User: My target is a 4'-phosphopantetheinyl transferase domain-containing protein from Lachnospiraceae: MGQAIRIYYAFCPQKAGTPGAYLTYQRKLADKILNHGFENMFQIGFDREKISKGKNGKPYWAGEGEIGFNVSNTNGLVACGISVRKKYGGFEIGVDAEKPRKVRMPVLRKCCSPEEISYILNGQAGSIEEIRGTEGGDGVGFKGIVELGEEGRQRFSQIWTLKESYIKMTGEGLAFPLQQVNFRIGKKIDGGFNITCSQPAFFAQRMVGGYWISVCANGQAEVVWKELSVDSLS

The starting binder is a nanobody: QVQLVESGGGLVQAGDSLRLSCAASGRTSSFREMGWFRQAPGKERERVASIKPVIGFTDYADSVKGRFTISRDNAKRTLYLQMNTLKPEDTAVYYCAASDYSDDWYWGQGTQVTVSS

Backbone model:
Amino acid sequence: MGQAIRIYYAFCPQKAGTPGAYLTYQRKLADKILNHGFENMFQIGFDREKISKGKNGKPYWAGEGEIGFNVSNTNGLVACGISVRKKYGGFEIGVDAEKPRKVRMPVLRKCCSPEEISYILNGQAGSIEEIRGTEGGDGVGFKGIVELGEEGRQRFSQIWTLKESYIKMTGEGLAFPLQQVNFRIGKKIDGGFNITCSQPAFFAQRMVGGYWISVCANGQAEVVWKELSVDSLS
Amino acid sequence: QVQLVESGGGLVQAGDSLRLSCAASGRTSSFREMGWFRQAPGKERERVASIKPVIGFTDYADSVKGRFTISRDNAKRTLYLQMNTLKPEDTAVYYCAASDYSDDWYWGQGTQVTVSS
Repeated sequence: MGQAIRIYYAFCPQKAGTPGAYLTYQRKLADKILNHGFENMFQIGFDREKISKGKNGKPYWAGEGEIGFNVSNTNGLVACGISVRKKYGGFEIGVDAEKPRKVRMPVLRKCCSPEEISYILNGQAGSIEEIRGTEGGDGVGFKGIVELGEEGRQRFSQIWTLKESYIKMTGEGLAFPLQQVNFRIGKKIDGGFNITCSQPAFFAQRMVGGYWISVCANGQAEVVWKELSVDSLS
Repeated sequence: QVQLVESGGGLVQAGDSLRLSCAASGRTSSFREMGWFRQAPGKERERVASIKPVIGFTDYADSVKGRFTISRDNAKRTLYLQMNTLKPEDTAVYYCAASDYSDDWYWGQGTQVTVSS
């Protein structure tokens, strides 16, 4: 009985010899993806001139129709979430996408609970001796995660995109205390993961092409995921 | 209203170091990412380095990796670019930039860096 959210995403690898800035390319791609979704869901064309900013700078659609959206650009991928958003008492969404990357222990402690850190590090096979720094990597108490396997990096990005999707849904920005939004990741099930959060919100996420995409909503939702080709968005 | 103001540019010789600063004002708590871009004469503007301020993730162009370091002083709301071992090909106007939730970018006016051999 949840609200429908459509997540449209497209891969956009950077090409050698591009004629313009990659940031400009990604913004234009996001506009095309939004237009595709607006047309398919609402029969309304997207017009960037009809985007307004809320009190905290979060963008919203001020044109015709009750449309909500949120965009995430990351190197190699653009993701756009689109939903119905009533003018008053609105349904809010946040979307975040990220490719797994290395992370150091001070970063983990800044943004993650002890239970989340345990989940991230338990993605490493074996004992602590399999985790080592770039300066010798032996029993000296490791201060970063430079020798984490692919799974540890994926688990961090899984958690991080969930936290970011919540922050983007609320629009609270940089000052939000990230350790107050904590997750427990249950068994992988058909269509995703069993996700529990310390804050009251809906979450869904999916791994696509090596990227985590997470969506957060402030009410129950059903998510439809749609991959688009940049060549089909002309 | 968001304002970004760069400083620290100038004329230096190859091998020298420079530190660029960017003072940010306005709704700086809404920034999701900040970065430095540069534009050399006759060339497209390119990303040099970026940082996600909350988490401290950094990204660098291959041409500056190992030589440049981006950092942020949260208390002063200032973004830095430490540029070491400068080369003539680093000559450009350097722009501070930040993005918010809409992935729109706000830009400073730029500061000139000129590296002579």

How does it sit?

Model: The binder's CDR2 lies against a largely hydrophobic patch that includes target V107, W160 and L174. In CDR1, R32 forms salt bridges with target D96 and E164, while CDR3 reaches target R48, K53, N73 and K168. Numbering is sequential along each chain, not by an antibody scheme. All structures and changes in binding here are computed, not measured.

User: Quick sanity check on Y101R: gain, loss, or wash?

Model: A predicted loss. In CDR3, Y101 rests against target K168 and hydrogen-bonds to the backbone of G173. The mutant cannot be placed reliably, perhaps because arginine brings a positive charge beside that lysine. The starting design remains the incumbent, meaning the best so far, on which each mutant is built.

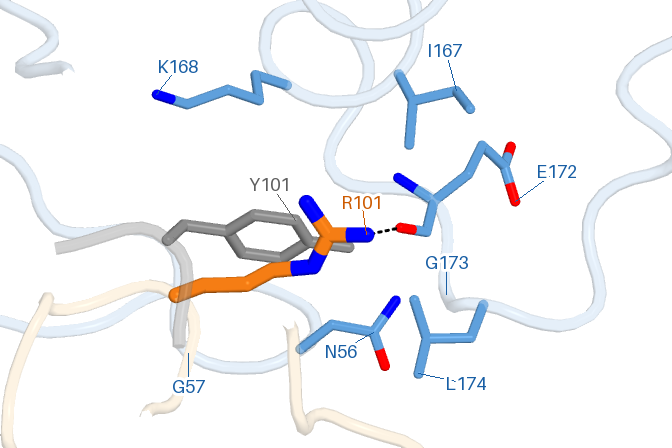
Y101R near target K168 and G173, with the old side chain gray, the new one orange and target residues blue. These views use one predicted model apiece and draw its polar contacts as dashes; the text follows the consensus of the predictions, so the two can differ.

User: Is F57L harmful or helpful?

Model: Helpful, by prediction, so it becomes the incumbent. This CDR2 position keeps target R101 and V107 but gives up V103, F156 and W160. Elsewhere, binder K52 reaches target W160 and binder Y101 hydrogen-bonds to target E164, though some other CDR3 contacts go. The smaller side chain may let the loops settle differently.

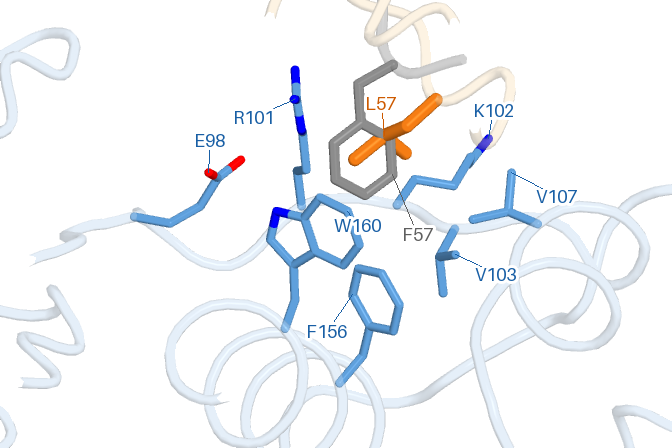
F57L beside target R101, V107, F156 and W160.

User: Is S29L a gain-of-affinity substitution?

Model: No, predicted affinity is about the same. Neither side chain at this CDR1 position holds a lasting contact with the target, and the incumbent stays.

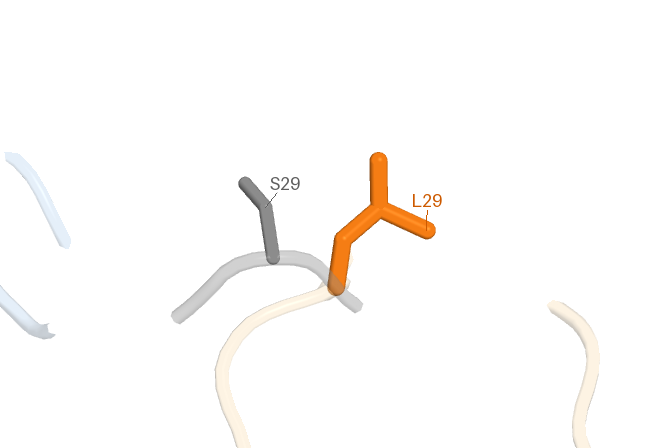
S29L, with no target residue near enough to draw.

User: Consider R27M/S29L/F31L/D103E. Does it raise, lower, or preserve binding?

Model: It raises predicted binding, and all four mutations carry forward. In CDR3, D103 only brushes target V71, S72 and N73. The longer glutamate lies against the first two, hydrogen-bonds to the backbone of the third and forms a salt bridge with target K168. The three CDR1 mutations add no contacts, so D103E is the likeliest contributor, though it is not tested alone.

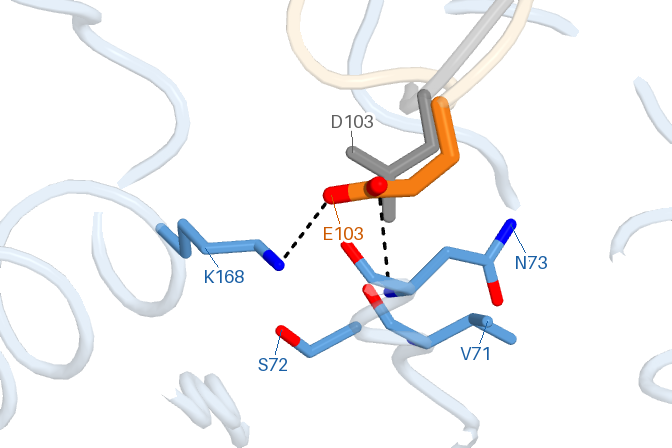
D103E beside target V71, S72, N73 and K168.

User: Does the R32Y mutant bind more tightly than the incumbent?

Model: No; predicted binding is far weaker, and the mutant is dropped. Binder R32 only grazes target E164 in the incumbent, yet tyrosine leaves no dependable binding arrangement. That light contact hardly explains the loss, but the starting salt bridges suggest that positive charge matters here.

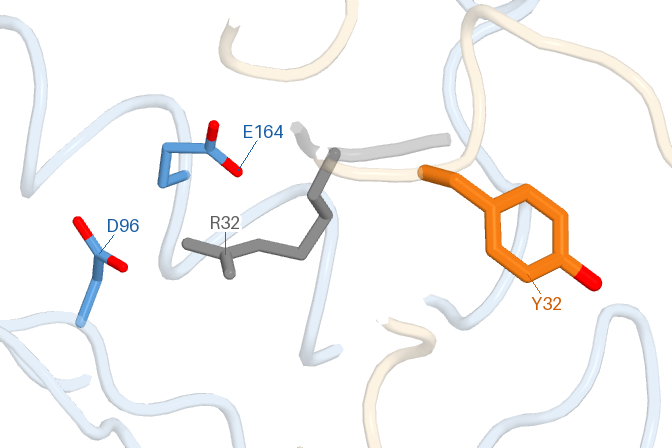
R32Y near target D96 and E164.

User: True or false: R32F/I55G makes the nanobody a weaker binder.

Model: True, it is predicted to be far weaker, with no trustworthy placement, so the incumbent stands. The arginine goes again, and glycine removes a CDR2 side chain that nestles against target V107, C111 and W160. Either mutation could be responsible.

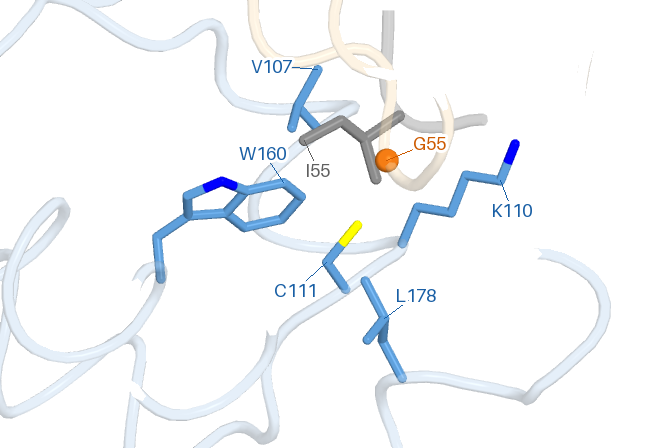
I55G beside target V107, C111 and W160.

User: Quick check on V54I/S99K: gain, loss, or wash?

Model: A predicted gain, giving a new incumbent. In CDR2, isoleucine touches target L174 just as valine does. In CDR3, S99 has no stable partner, whereas the longer lysine hydrogen-bonds to the backbone of target N73. That bond may help, but the two effects cannot be separated.

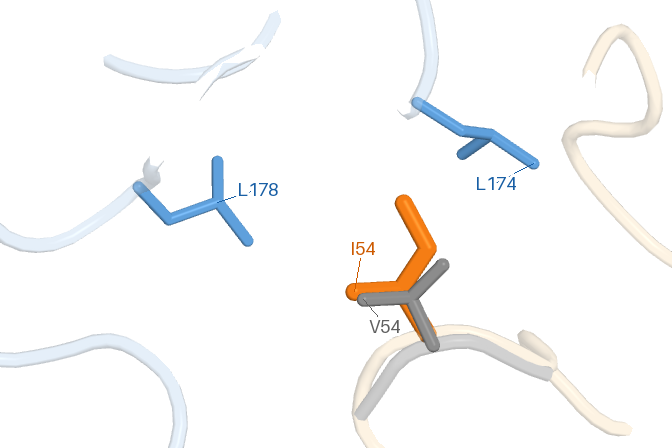
V54I near target L174 and L178.

User: Is Y101H/S102R harmful or helpful?

Model: Very harmful, by prediction, and neither is kept. Binder Y101 hydrogen-bonds to target E164 and lies against I167, K168, G173 and L174; histidine trades all that for target G57. Binder S102 hydrogen-bonds to target K53 and the G57 backbone, whereas arginine puts a like charge beside that lysine. Both changes plausibly hurt.

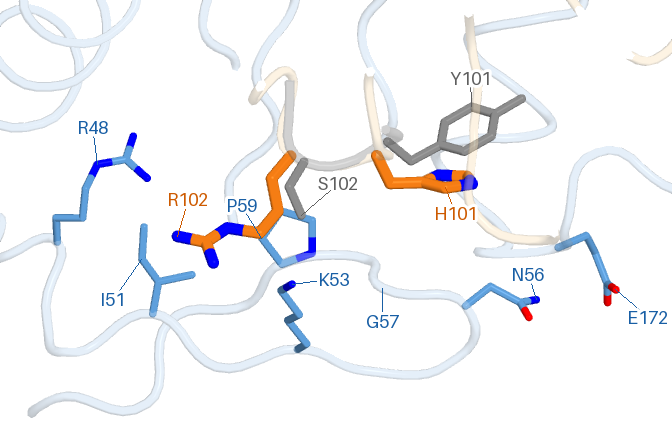
Y101H/S102R near target K53, G57 and P59.

User: Is I54R/S102G a gain-of-affinity pair?

Model: Yes, predicted affinity improves, and both carry forward. Binder I54 touches only target L174. Arginine adds target I167 and L178 and hydrogen-bonds to the backbones of G173 and F176, a good use of its long hydrocarbon stem and polar tip. Glycine gives up the serine's hydrogen bonds, while binder L29 gains a backbone bond with target L174. The arginine probably drives the gain, though it is not isolated.

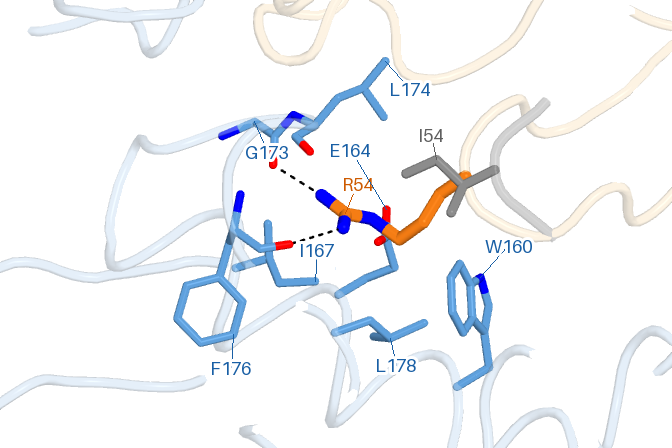
I54R among target I167, G173, L174, F176 and L178.

User: Consider L29F/S30L/I55Q/E103N. Does it raise, lower, or preserve binding?

Model: It lowers predicted binding sharply, leaving no credible placement, and is set aside. Binder Q55 brings a polar group to the hydrophobic patch, and binder N103 lacks the charge to pair with target K168. The CDR1 mutations alter residues touching target L174 and N56, so the blame may be shared.

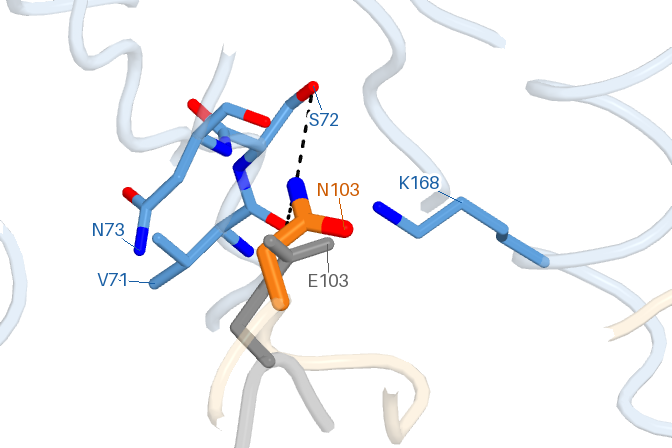
E103N near target V71, S72, N73 and K168.

User: Does the P53V mutant bind the target more tightly than the incumbent?

Model: Yes, it is predicted to bind more tightly, and it takes over. Proline at this CDR2 position only skims target L174, while valine sits against it. Better hydrophobic contact seems to outweigh a lost salt bridge between binder R32 and target E98.

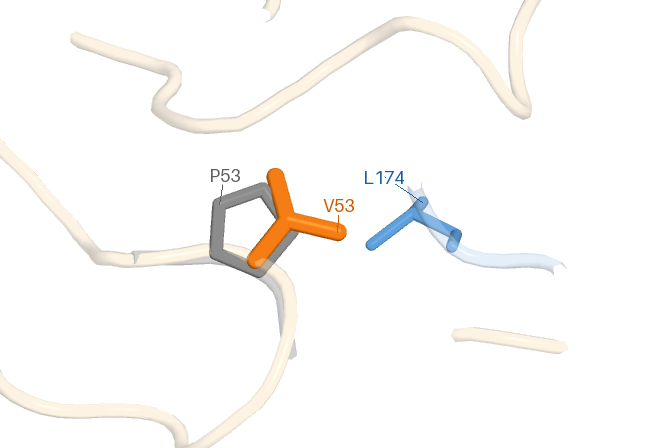
P53V beside target L174.

User: True or false: R54D/Y101H weakens binding.

Model: True, computed binding is far weaker, and the incumbent holds. The short, acidic aspartate loses the arginine's hydrophobic contacts and both hydrogen bonds, making only a backbone bond to target K110. Histidine again loses the tyrosine's bond to target E164, and touches just G171. Two anchors appear to go at once.

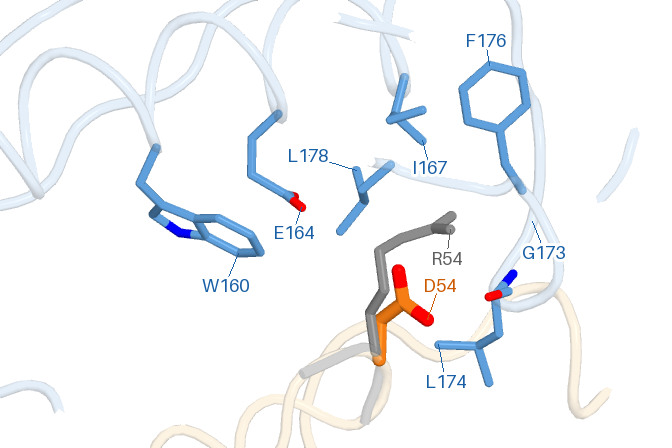
R54D near target W160, G173, L174 and F176.

User: Sanity check on R32D/R54W/L57V/Y101F: gain, loss, or wash?

Model: A large predicted loss, so nothing carries forward. Binder R32 pairs with target D96 and E164, whereas aspartate faces E164 with a like charge. Binder W54 and F101 keep much of the packing but lose their positions' hydrogen bonds, and binder V57 no longer reaches target V103 or V107. Packing alone seems insufficient.

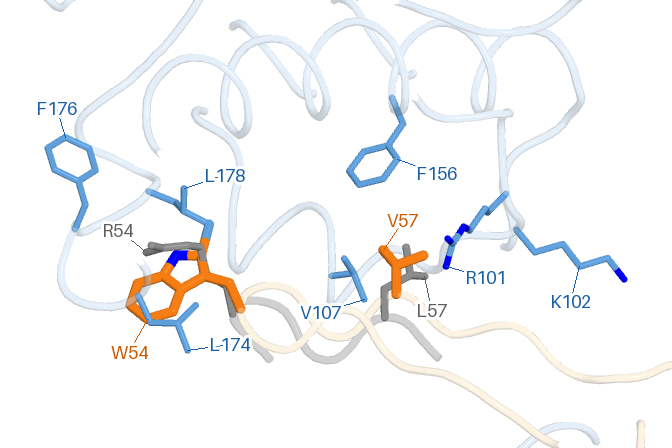
R54W/L57V near target R101, F156, L174 and L178.

User: Is Y101W/W105I harmful or helpful?

Model: Harmful, the prediction says, so the incumbent stays. Binder W101 retains target I167, K168 and G173 but loses the bond to E164. Binder I105, also in CDR3, still touches target L23. The missing hydroxyl is a plausible cause, although a few CDR1 and CDR2 contacts also disappear.

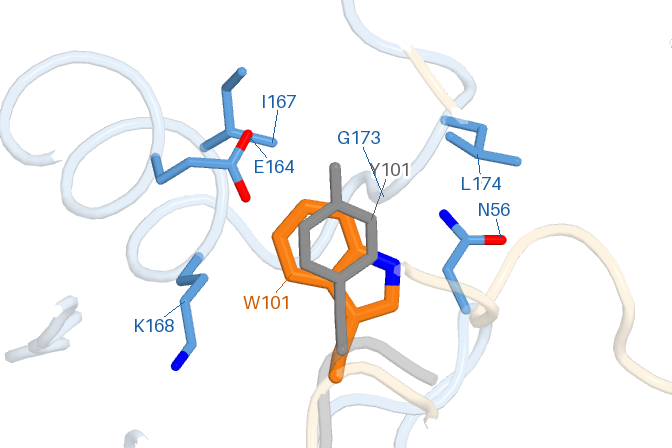
Y101W beside target E164, I167, K168 and G173.

User: Is L29Y/K52M a gain-of-affinity pair?

Model: No, predicted affinity is essentially unchanged, and it is not adopted. Tyrosine keeps the leucine's packing and backbone bond with target L174. In CDR2, methionine keeps target W160 but sheds both a salt bridge with E98 and a like charge near R101. Binder R32 picks up target E98, so the effects may cancel.

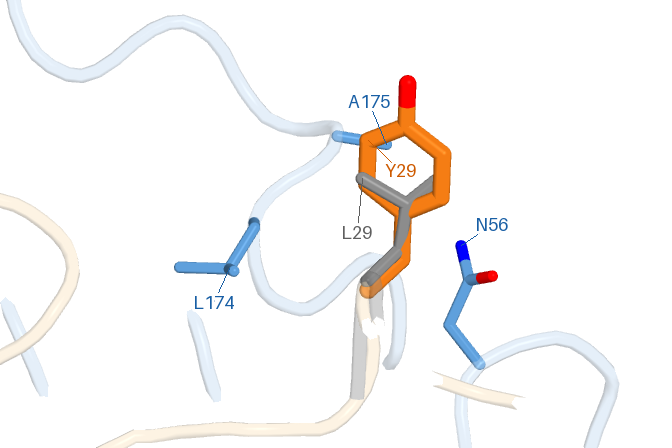
L29Y near target N56, L174 and A175.

User: Consider L31F/R32G/K52H/I55V. Does it raise, lower, or preserve binding?

Model: It lowers modelled binding greatly and is discarded. Binder F31 still only grazes target L174, and binder H52 and V55 both still touch target W160. However, histidine loses the salt bridge to target E98, glycine loses those to target D96 and E164, and binder Y101 loses its hydrogen bond. Leaving these acids unpartnered is the likely cost.

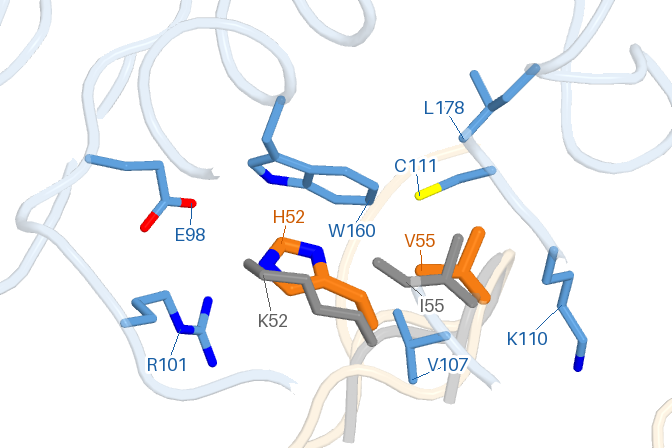
I55V/K52H near target E98, V107, C111 and W160.

User: Does the T28N/D59R mutant bind more tightly than the incumbent?

Model: No; binding is predicted to be much weaker, and the incumbent remains. In CDR2, D59 forms a salt bridge with target R101, and arginine presumably turns that attraction into repulsion. In CDR1, position 28 loses a faint contact with target L174, and binder L29 loses its hold there too, so either mutation may contribute.

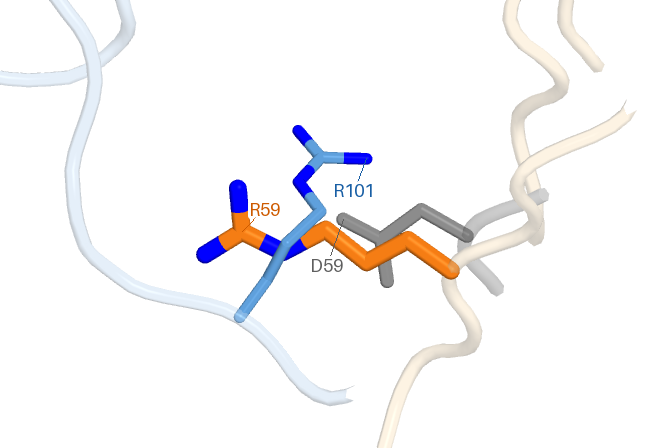
D59R beside target R101.

User: Which design is best overall?

Model: The incumbent reached with P53V: QVQLVESGGGLVQAGDSLRLSCAASGMTLSLREMGWFRQAPGKERERVASIKVRIGLTDYADSVKGRFTISRDNAKRTLYLQMNTLKPEDTAVYYCAAKDYGEDWYWGQGTQVTVSS

It carries R27M/S29L/F31L/P53V/V54R/F57L/S99K/S102G/D103E. It is predicted to bind far better than the start, with a confidently modelled interface.

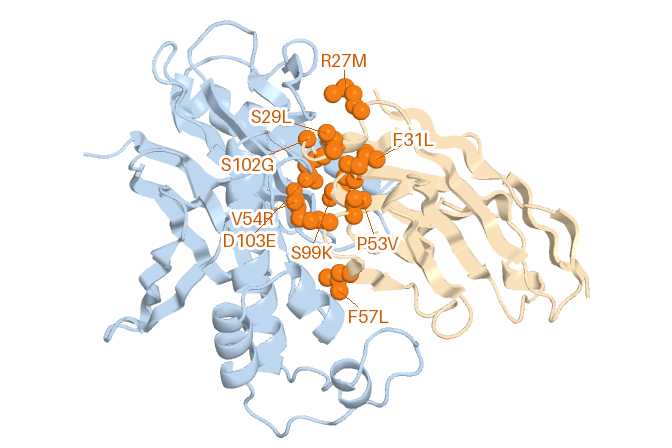
The final complex, with the target pale blue, the binder pale orange and side chains that differ from the start as orange spheres.

User: What does this target want from a binder?

Model: The predictions favor aliphatic CDR2 side chains on the hydrophobic patch: binder V53 against target L174, and binder I55 and L57 around target V107. They also favor residues that both pack and hydrogen-bond, with binder R54 reaching the target backbone at G173 and F176, and binder Y101 reaching target E164.

Around these, they favor complementary charges: binder R32 by target D96 and E164, binder D59 by target R101, and binder E103 by target K168. Binder position 29 looks tolerant, and 52 may be too.

Avoid replacing binder R32 or Y101, since every mutant that does is predicted to bind worse. Glycine or a polar residue at binder position 55, an acid at 54, and positive charge at 59 or 102 also look unfavorable, though that evidence comes only from combined mutations.